Side-chain recognition between a minibinder and a winged helix-turn-helix protein

Target sequence: MKHREENDVFFAIADSTRRDILGMLSNGNLALKDISNNFEITRTAVSKHLRILQAANLIESYKIGRNTIYQISPKPLMEVQEWLQTYSEFWDEKLNNLKNFVENNDF

Starting binder sequence: RIRIDDSFLRFNRRAARVIARTRATGGDDEIAELVATVATVTTIRALVNGDTALVDRIDELLRRLLRS

Modelled complex:
Amino acid sequence: MKHREENDVFFAIADSTRRDILGMLSNGNLALKDISNNFEITRTAVSKHLRILQAANLIESYKIGRNTIYQISPKPLMEVQEWLQTYSEFWDEKLNNLKNFVENNDF
Amino acid sequence: RIRIDDSFLRFNRRAARVIARTRATGGDDEIAELVATVATVTTIRALVNGDTALVDRIDELLRRLLRS
Repeated sequence: MKHREENDVFFAIADSTRRDILGMLSNGNLALKDISNNFEITRTAVSKHLRILQAANLIESYKIGRNTIYQISPKPLMEVQEWLQTYSEFWDEKLNNLKNFVENNDF
Repeated sequence: RIRIDDSFLRFNRRAARVIARTRATGGDDEIAELVATVATVTTIRALVNGDTALVDRIDELLRRLLRS
């Protein structure tokens, strides 16, 4: 598998705001204003996040009247998840490392 | 559709808080990177597989880490 597409997805969801936006869109399509109302950052800042997600093909947009509606496009995430399953032992190790760190309370 | 709402938001916000706290206290970047990696993987599994049980487990670990 080409690493470029997976890297685009990882970069796009490395930000917690963008992960929140995807979570909201997984529950239904939303207009920009509806997305923006859930954050304390500016509408312009939300729009920048949406452009990053759109460039990674994680969301699509379409117009209804003068409103732009966003919807999640799950295919790039499914491709990354297939890739993660191929290396599942590695990712399980990372999750176990966090668990062990928390249980040992060792920062 | 995958039901991802309040628990997913809590998880993501806690992950961000853990990373910020670790960096503010001069903590090891390896811990901050580990939490960031886990947050990314958890997000993918939640959105693709609907793994809300994983989200809840990771959020609990992060909550314990913040309260220590």

The target is a winged helix-turn-helix domain-containing protein from Bacillota, and the binder is a three-helix design of 68 residues. The binder's first helix lies against a partly polar stretch of the target that includes Arg19, Asp20 and Gly23. Its second helix crosses a largely hydrophobic surface bearing Phe10, Ile13, Leu77, Leu84 and Trp91, and its second and third helices together meet the target's Leu98, Phe101 and Val102. All structures and outcomes described here are computed, and none is an experimental measurement. Each variant is made from the running best, initially the starting binder, and compared with it.

The replacement L34Q leaves predicted affinity about the same. Leu34, in the binder's second helix, rests against the target's Lys94, Asn97 and Leu98, whereas glutamine finds no lasting partner. The loss of this packing has no evident cost, which suggests that the interface depends little on it. The starting binder remains the running best.

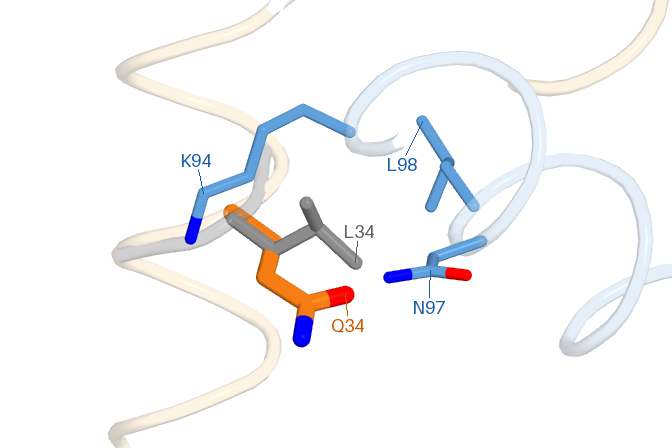
L34Q beside the target's Lys94, Asn97 and Leu98, with the old side chain in gray, the new one in orange and target residues in blue. Throughout, dashed lines are the polar contacts of just the one model drawn; the description keeps to bonds found in a majority of the models.

Together, A39E and L65Q give a far poorer predicted binder, with no reliable docked structure. Ala39 in the second helix only grazes the target's Arg19, while Leu65 in the third packs against Phe101, Val102 and Phe107. A polar amide would suit that greasy patch poorly, and glutamate may be too large for the alanine's place. Either could be responsible, and neither is kept.

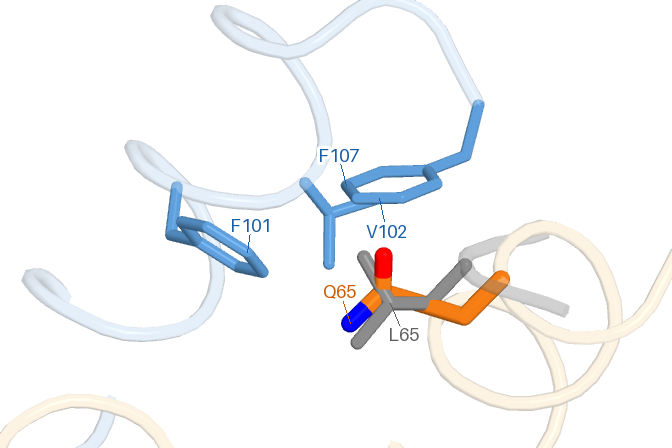
L65Q with the target's Phe101, Val102 and Phe107.

F8L is strongly disfavored by the calculation. The binder's Phe8, in the first helix, lies over the target's Arg19 and Gly23, and with leucine there the complex can no longer be modelled with confidence. Glycine leaves the surface of a helix exposed, and a flat ring may cover it in a way that a smaller, branched side chain cannot. Phenylalanine stays.

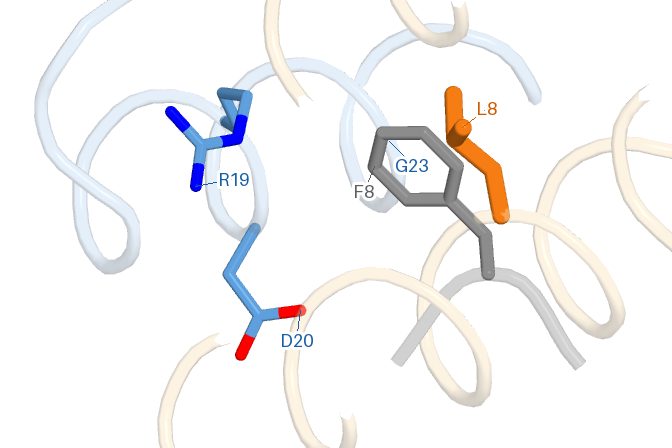
F8L with the target's Arg19, Asp20 and Gly23.

For I4K, the predicted effect is roughly neutral. Ile4, in the binder's N-terminal loop, touches the target's Gly23 and makes a backbone hydrogen bond to Asn27. Lysine holds no persistent contact, so this loop appears to be a dispensable attachment at the edge of the site. The running best is unchanged.

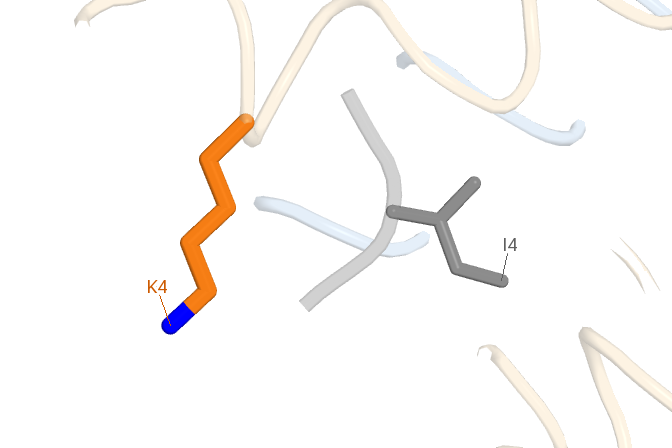
I4K, with the old binder laid onto the new pose and no target residue near enough to be drawn.

N12T is expected to reduce affinity sharply. Asn12, in the binder's first helix, hydrogen-bonds to the target's Arg19 and Asp20 and also leans on the arginine. The threonine variant has no dependable binding pose and is discarded. An amide can donate and accept hydrogen bonds at the same time, and threonine's shorter, branched side chain probably cannot reproduce its reach and geometry.

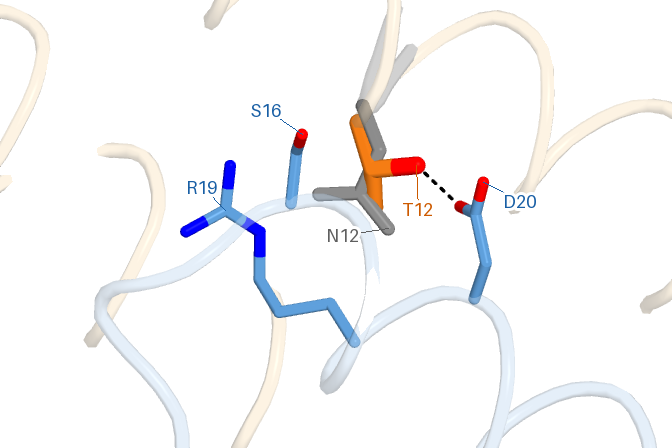
N12T with the target's Ser16, Arg19 and Asp20.

With A39E and I44W, predicted affinity decreases greatly and the binder's placement becomes uncertain. Ile44, in the second helix, fits among the target's Phe10, Ile13, Gln81 and Leu84, where an indole could well be too bulky. However, glutamate at binder position 39, near the target's Arg19, has now featured in two heavily disfavored pairs without being tested alone, so the tryptophan cannot be singled out. Both replacements are dropped.

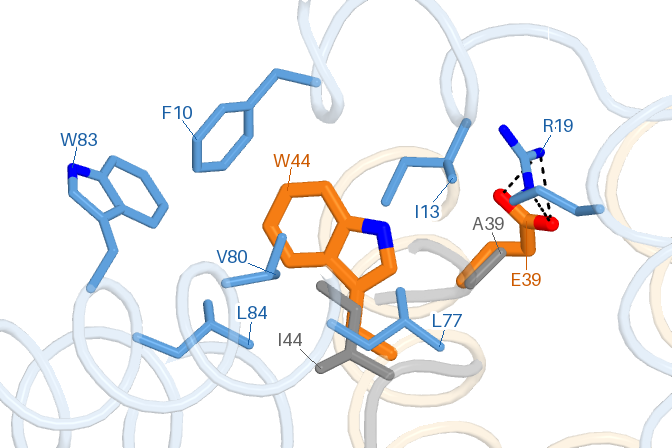
I44W and A39E amid target residues including Phe10, Ile13, Arg19, Leu77 and Leu84.

I31M makes little difference to predicted binding. Isoleucine and methionine at this position, early in the binder's second helix, both pack against the target's Phe101. The ring seems content with nonpolar partners of different shapes, and the running best retains Ile31.

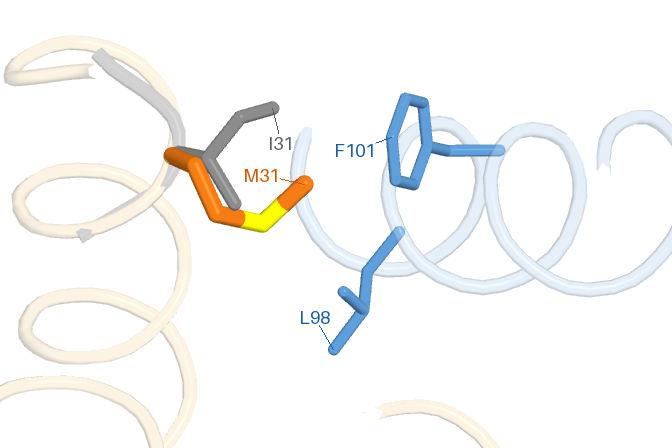
I31M with the target's Leu98 and Phe101.

The pair L54W and R64H has a large negative predicted effect, leaving no trustworthy model of the complex. Both positions are in the binder's third helix, where Leu54 just brushes the target's Leu95 and Arg64 lies against Val102. Tryptophan might crowd its surroundings, and histidine lacks arginine's long, flexible chain, but their effects cannot be separated. Neither is carried forward.

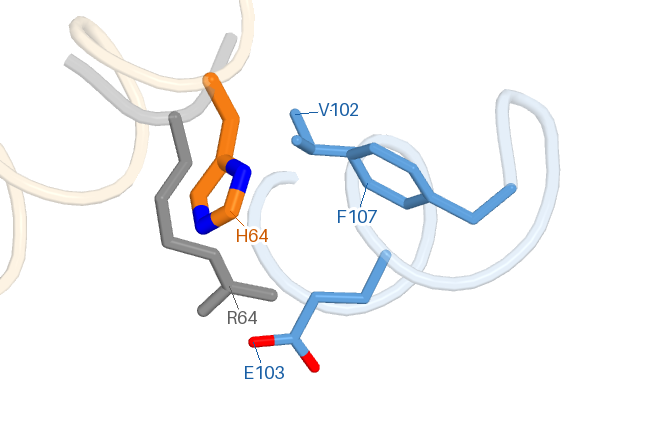
R64H with the target's Val102, Glu103 and Phe107.

The variant bearing A16D and V38I is a better predicted binder. In the first helix, Ala16 scarcely reaches the target's Ser16, whereas aspartate forms a hydrogen bond to it. In the second, isoleucine keeps the contacts of Val38 with the target's Leu95 and Leu98 while supplying an extra carbon. The new polar bond, fuller packing or both may account for the gain, and the two replacements enter the running best together.

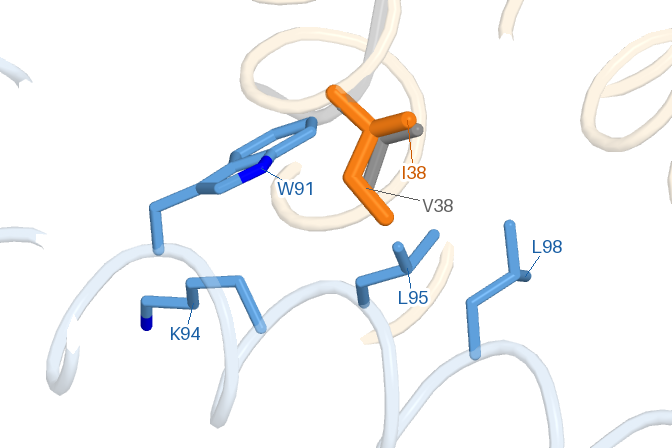
V38I with the target's Trp91, Lys94, Leu95 and Leu98.

F8I causes a steep decrease in predicted affinity. Isoleucine still touches the target's Gly23 but loses phenylalanine's contact with Arg19, and far away the binder's Leu61 parts from the target's Leu98. Two aliphatic side chains have now fared badly here, which supports the inference that a broad ring is needed to span the glycine and the arginine. Phe8 is retained.

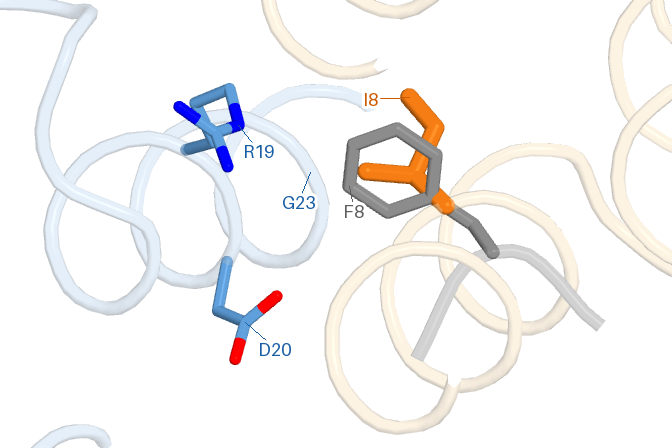
F8I with the target's Arg19, Asp20 and Gly23.

R45K is favored by the calculation and becomes part of the running best. Arg45, in the binder's second helix, makes only glancing contact with the target's Gln81 and Trp91. Lysine hydrogen-bonds to the glutamine and packs on the indole, so with charge conserved, its slimmer shape is the likely advantage. Other contacts shift too: the binder's Arg13 bonds to the target's Ser16, and its Thr37 meets Phe90 and Lys94, while its Ile44 leaves Leu84.

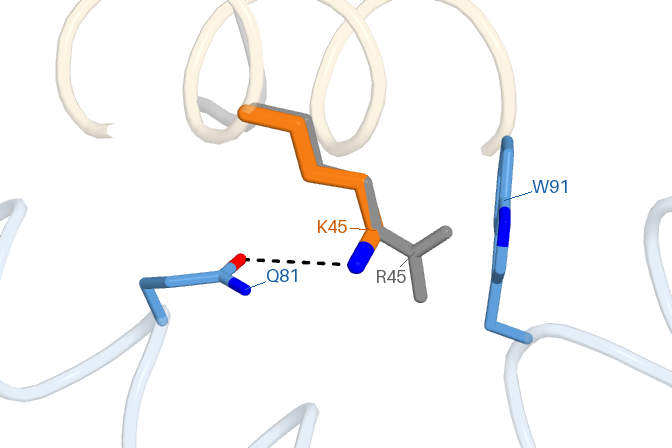
R45K with the target's Gln81 and Trp91.

After R13L, predicted affinity is essentially unchanged. Arg13, in the binder's first helix, has a hydrogen bond to the target's Ser16 and a salt bridge to Asp20, and leucine keeps no regular contact in their place. Such polar interactions may yield little net benefit when water competes for the same groups. The running best keeps the arginine.

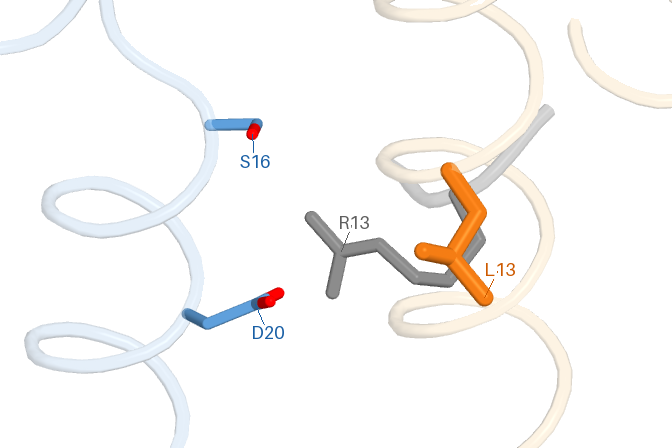
R13L with the target's Ser16 and Asp20.

T40V is expected to enhance affinity, and it is adopted. Both side chains pack from the binder's second helix against the target's Phe10 and Ile13. Valine has nearly the shape of threonine but carries a methyl in place of the hydroxyl, which probably avoids burying a polar group against hydrocarbon. Elsewhere, the binder's Ile44 gains contact with the target's Leu77, and its Asp5 forms a hydrogen bond to Asn27.

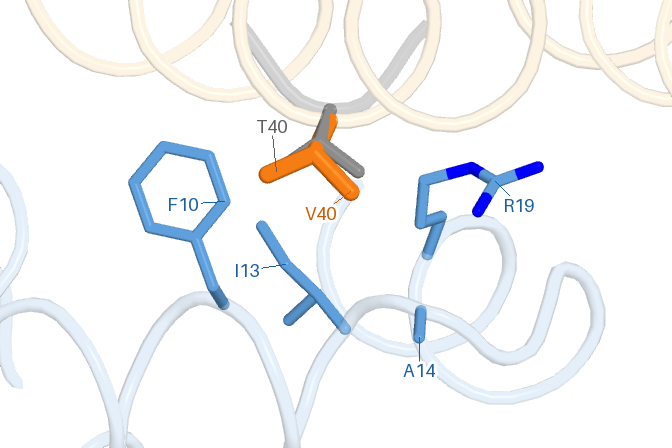
T40V with the target's Phe10, Ile13, Ala14 and Arg19.

The N12R variant is a much poorer predicted binder and cannot be placed on the target with any assurance. Arginine might in principle pair with the target's Asp20, but it is far longer than asparagine and brings a positive charge toward Arg19. Taken with the threonine result, this points to a site that needs a compact polar group of particular geometry. The binder's Asn12 stays.

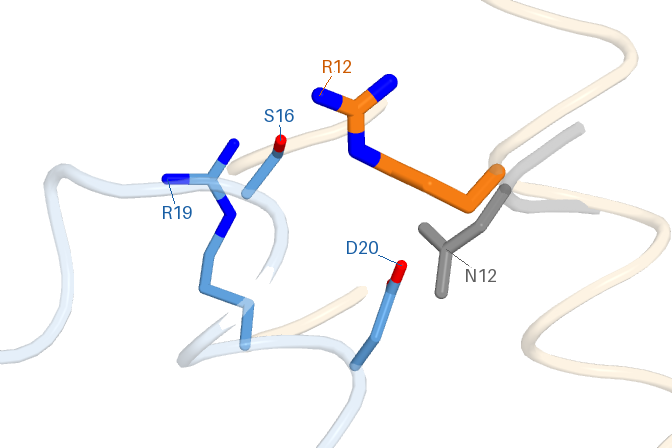
N12R with the target's Ser16, Arg19 and Asp20.

R3T neither raises nor lowers predicted affinity appreciably. Arg3, in the binder's N-terminal loop, has no settled partner, and threonine only skims the target's Asn27. As at position 4, the side chain seems to matter little, and the replacement is not taken up.

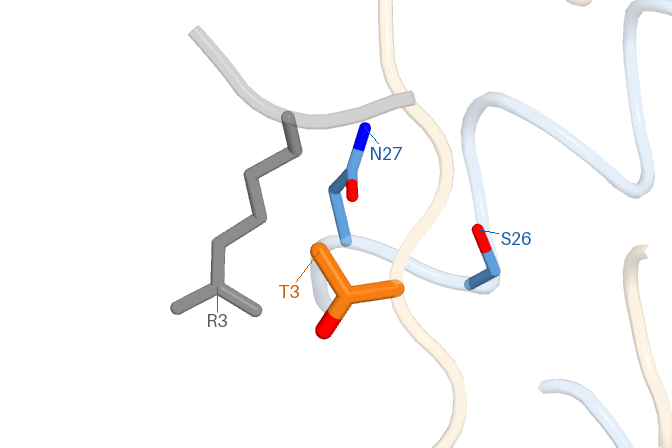
R3T near the target's Ser26 and Asn27, with the old binder laid onto the new pose.

When L9F and I31L are combined, predicted affinity increases, and both join the running best. Leu9 in the first helix touches only the target's Asp20, while phenylalanine extends to Gly23 and Met24 as well. Leu31 simply preserves the contact with the target's Phe101. The wider coverage by the ring is a plausible source of the gain, although no variant isolates it.

The binder's N-terminal loop also settles differently in this variant. Ile2 makes a backbone hydrogen bond to the target's Ser26, and Ile4 recovers its original contacts with Gly23 and Asn27. Meanwhile, the binder's Asp5 and Asn12 lose their hydrogen bonds to the target's Asn27 and Asp20, respectively.

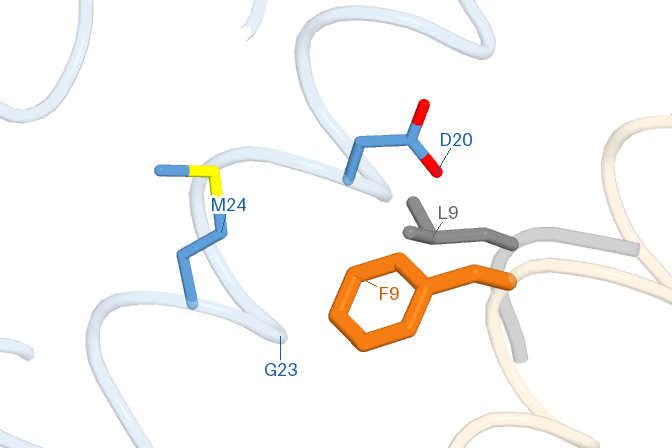
L9F with the target's Asp20, Gly23 and Met24.

A36E with I58V has no clear effect on predicted binding. Glutamate in the second helix reaches the target's Ala14, where alanine had no partner. In the third helix, the faint contacts of Ile58 with the target's Trp91, Leu95 and Leu98 shrink to Leu95 alone. The binder's Arg3 bonds to the backbone of the target's Asn27, and its Asn12 regains the bond to Asp20. These changes may be minor or may cancel, and the running best stands.

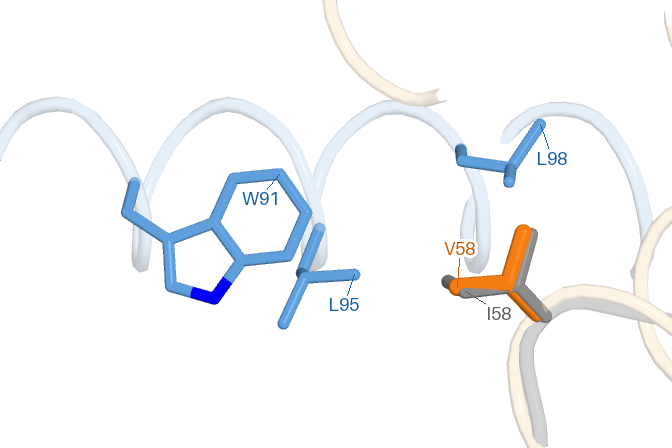
I58V with the target's Trp91, Leu95 and Leu98.

The best design overall carries L9F, A16D, I31L, V38I, T40V and R45K. It is a far better predicted binder than the starting design, and its interface is modelled with confidence.

Final binder sequence: RIRIDDSFFRFNRRADRVIARTRATGGDDELAELVATIAVVTTIKALVNGDTALVDRIDELLRRLLRS

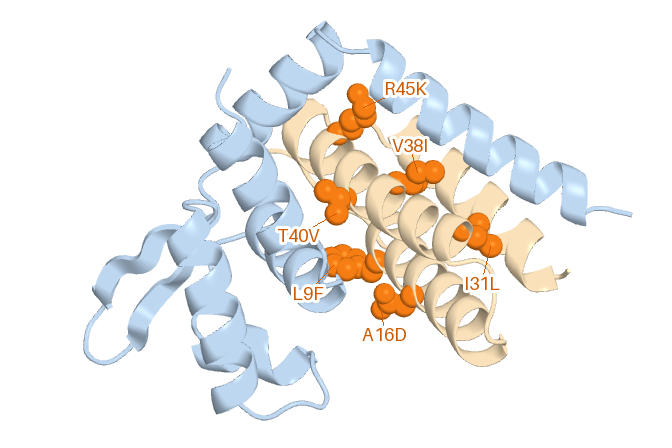
The whole final complex, with the target in pale blue, the binder in pale orange and side chains that differ from the start as orange spheres.

Against the target's surface around Arg19 and Gly23, the predictions favor a phenylalanine ring at binder position 8 and asparagine at 12. The bond from Asn12 to the target's Asp20 comes and goes, so its fit against Arg19 is probably the more important feature. Phenylalanine at 9 and aspartate at 16 extend this part of the interface, though each is favored only as one of a pair of replacements.

Along the binder's second helix, the predictions favor modest changes that refine the fit: nonpolar valine at 40 against the target's Phe10 and Ile13, and lysine at 45 between Gln81 and Trp91. Aliphatic side chains at binder positions 38, 41, 44, 47 and 48 complete the hydrophobic center of the modelled interface, and leucines at 31, 61 and 65 cover the target's Leu98, Phe101 and Val102. Positions 3, 4, 13, 31 and 34 tolerate the replacements tried, even where a salt bridge or packing contact is lost.

The calculation most clearly disfavors leucine or isoleucine at binder position 8 and threonine or arginine at 12. Glutamate at 39, tryptophan at 44 or 54, histidine at 64 and glutamine at 65 also merit caution, although the evidence against each comes only from paired replacements.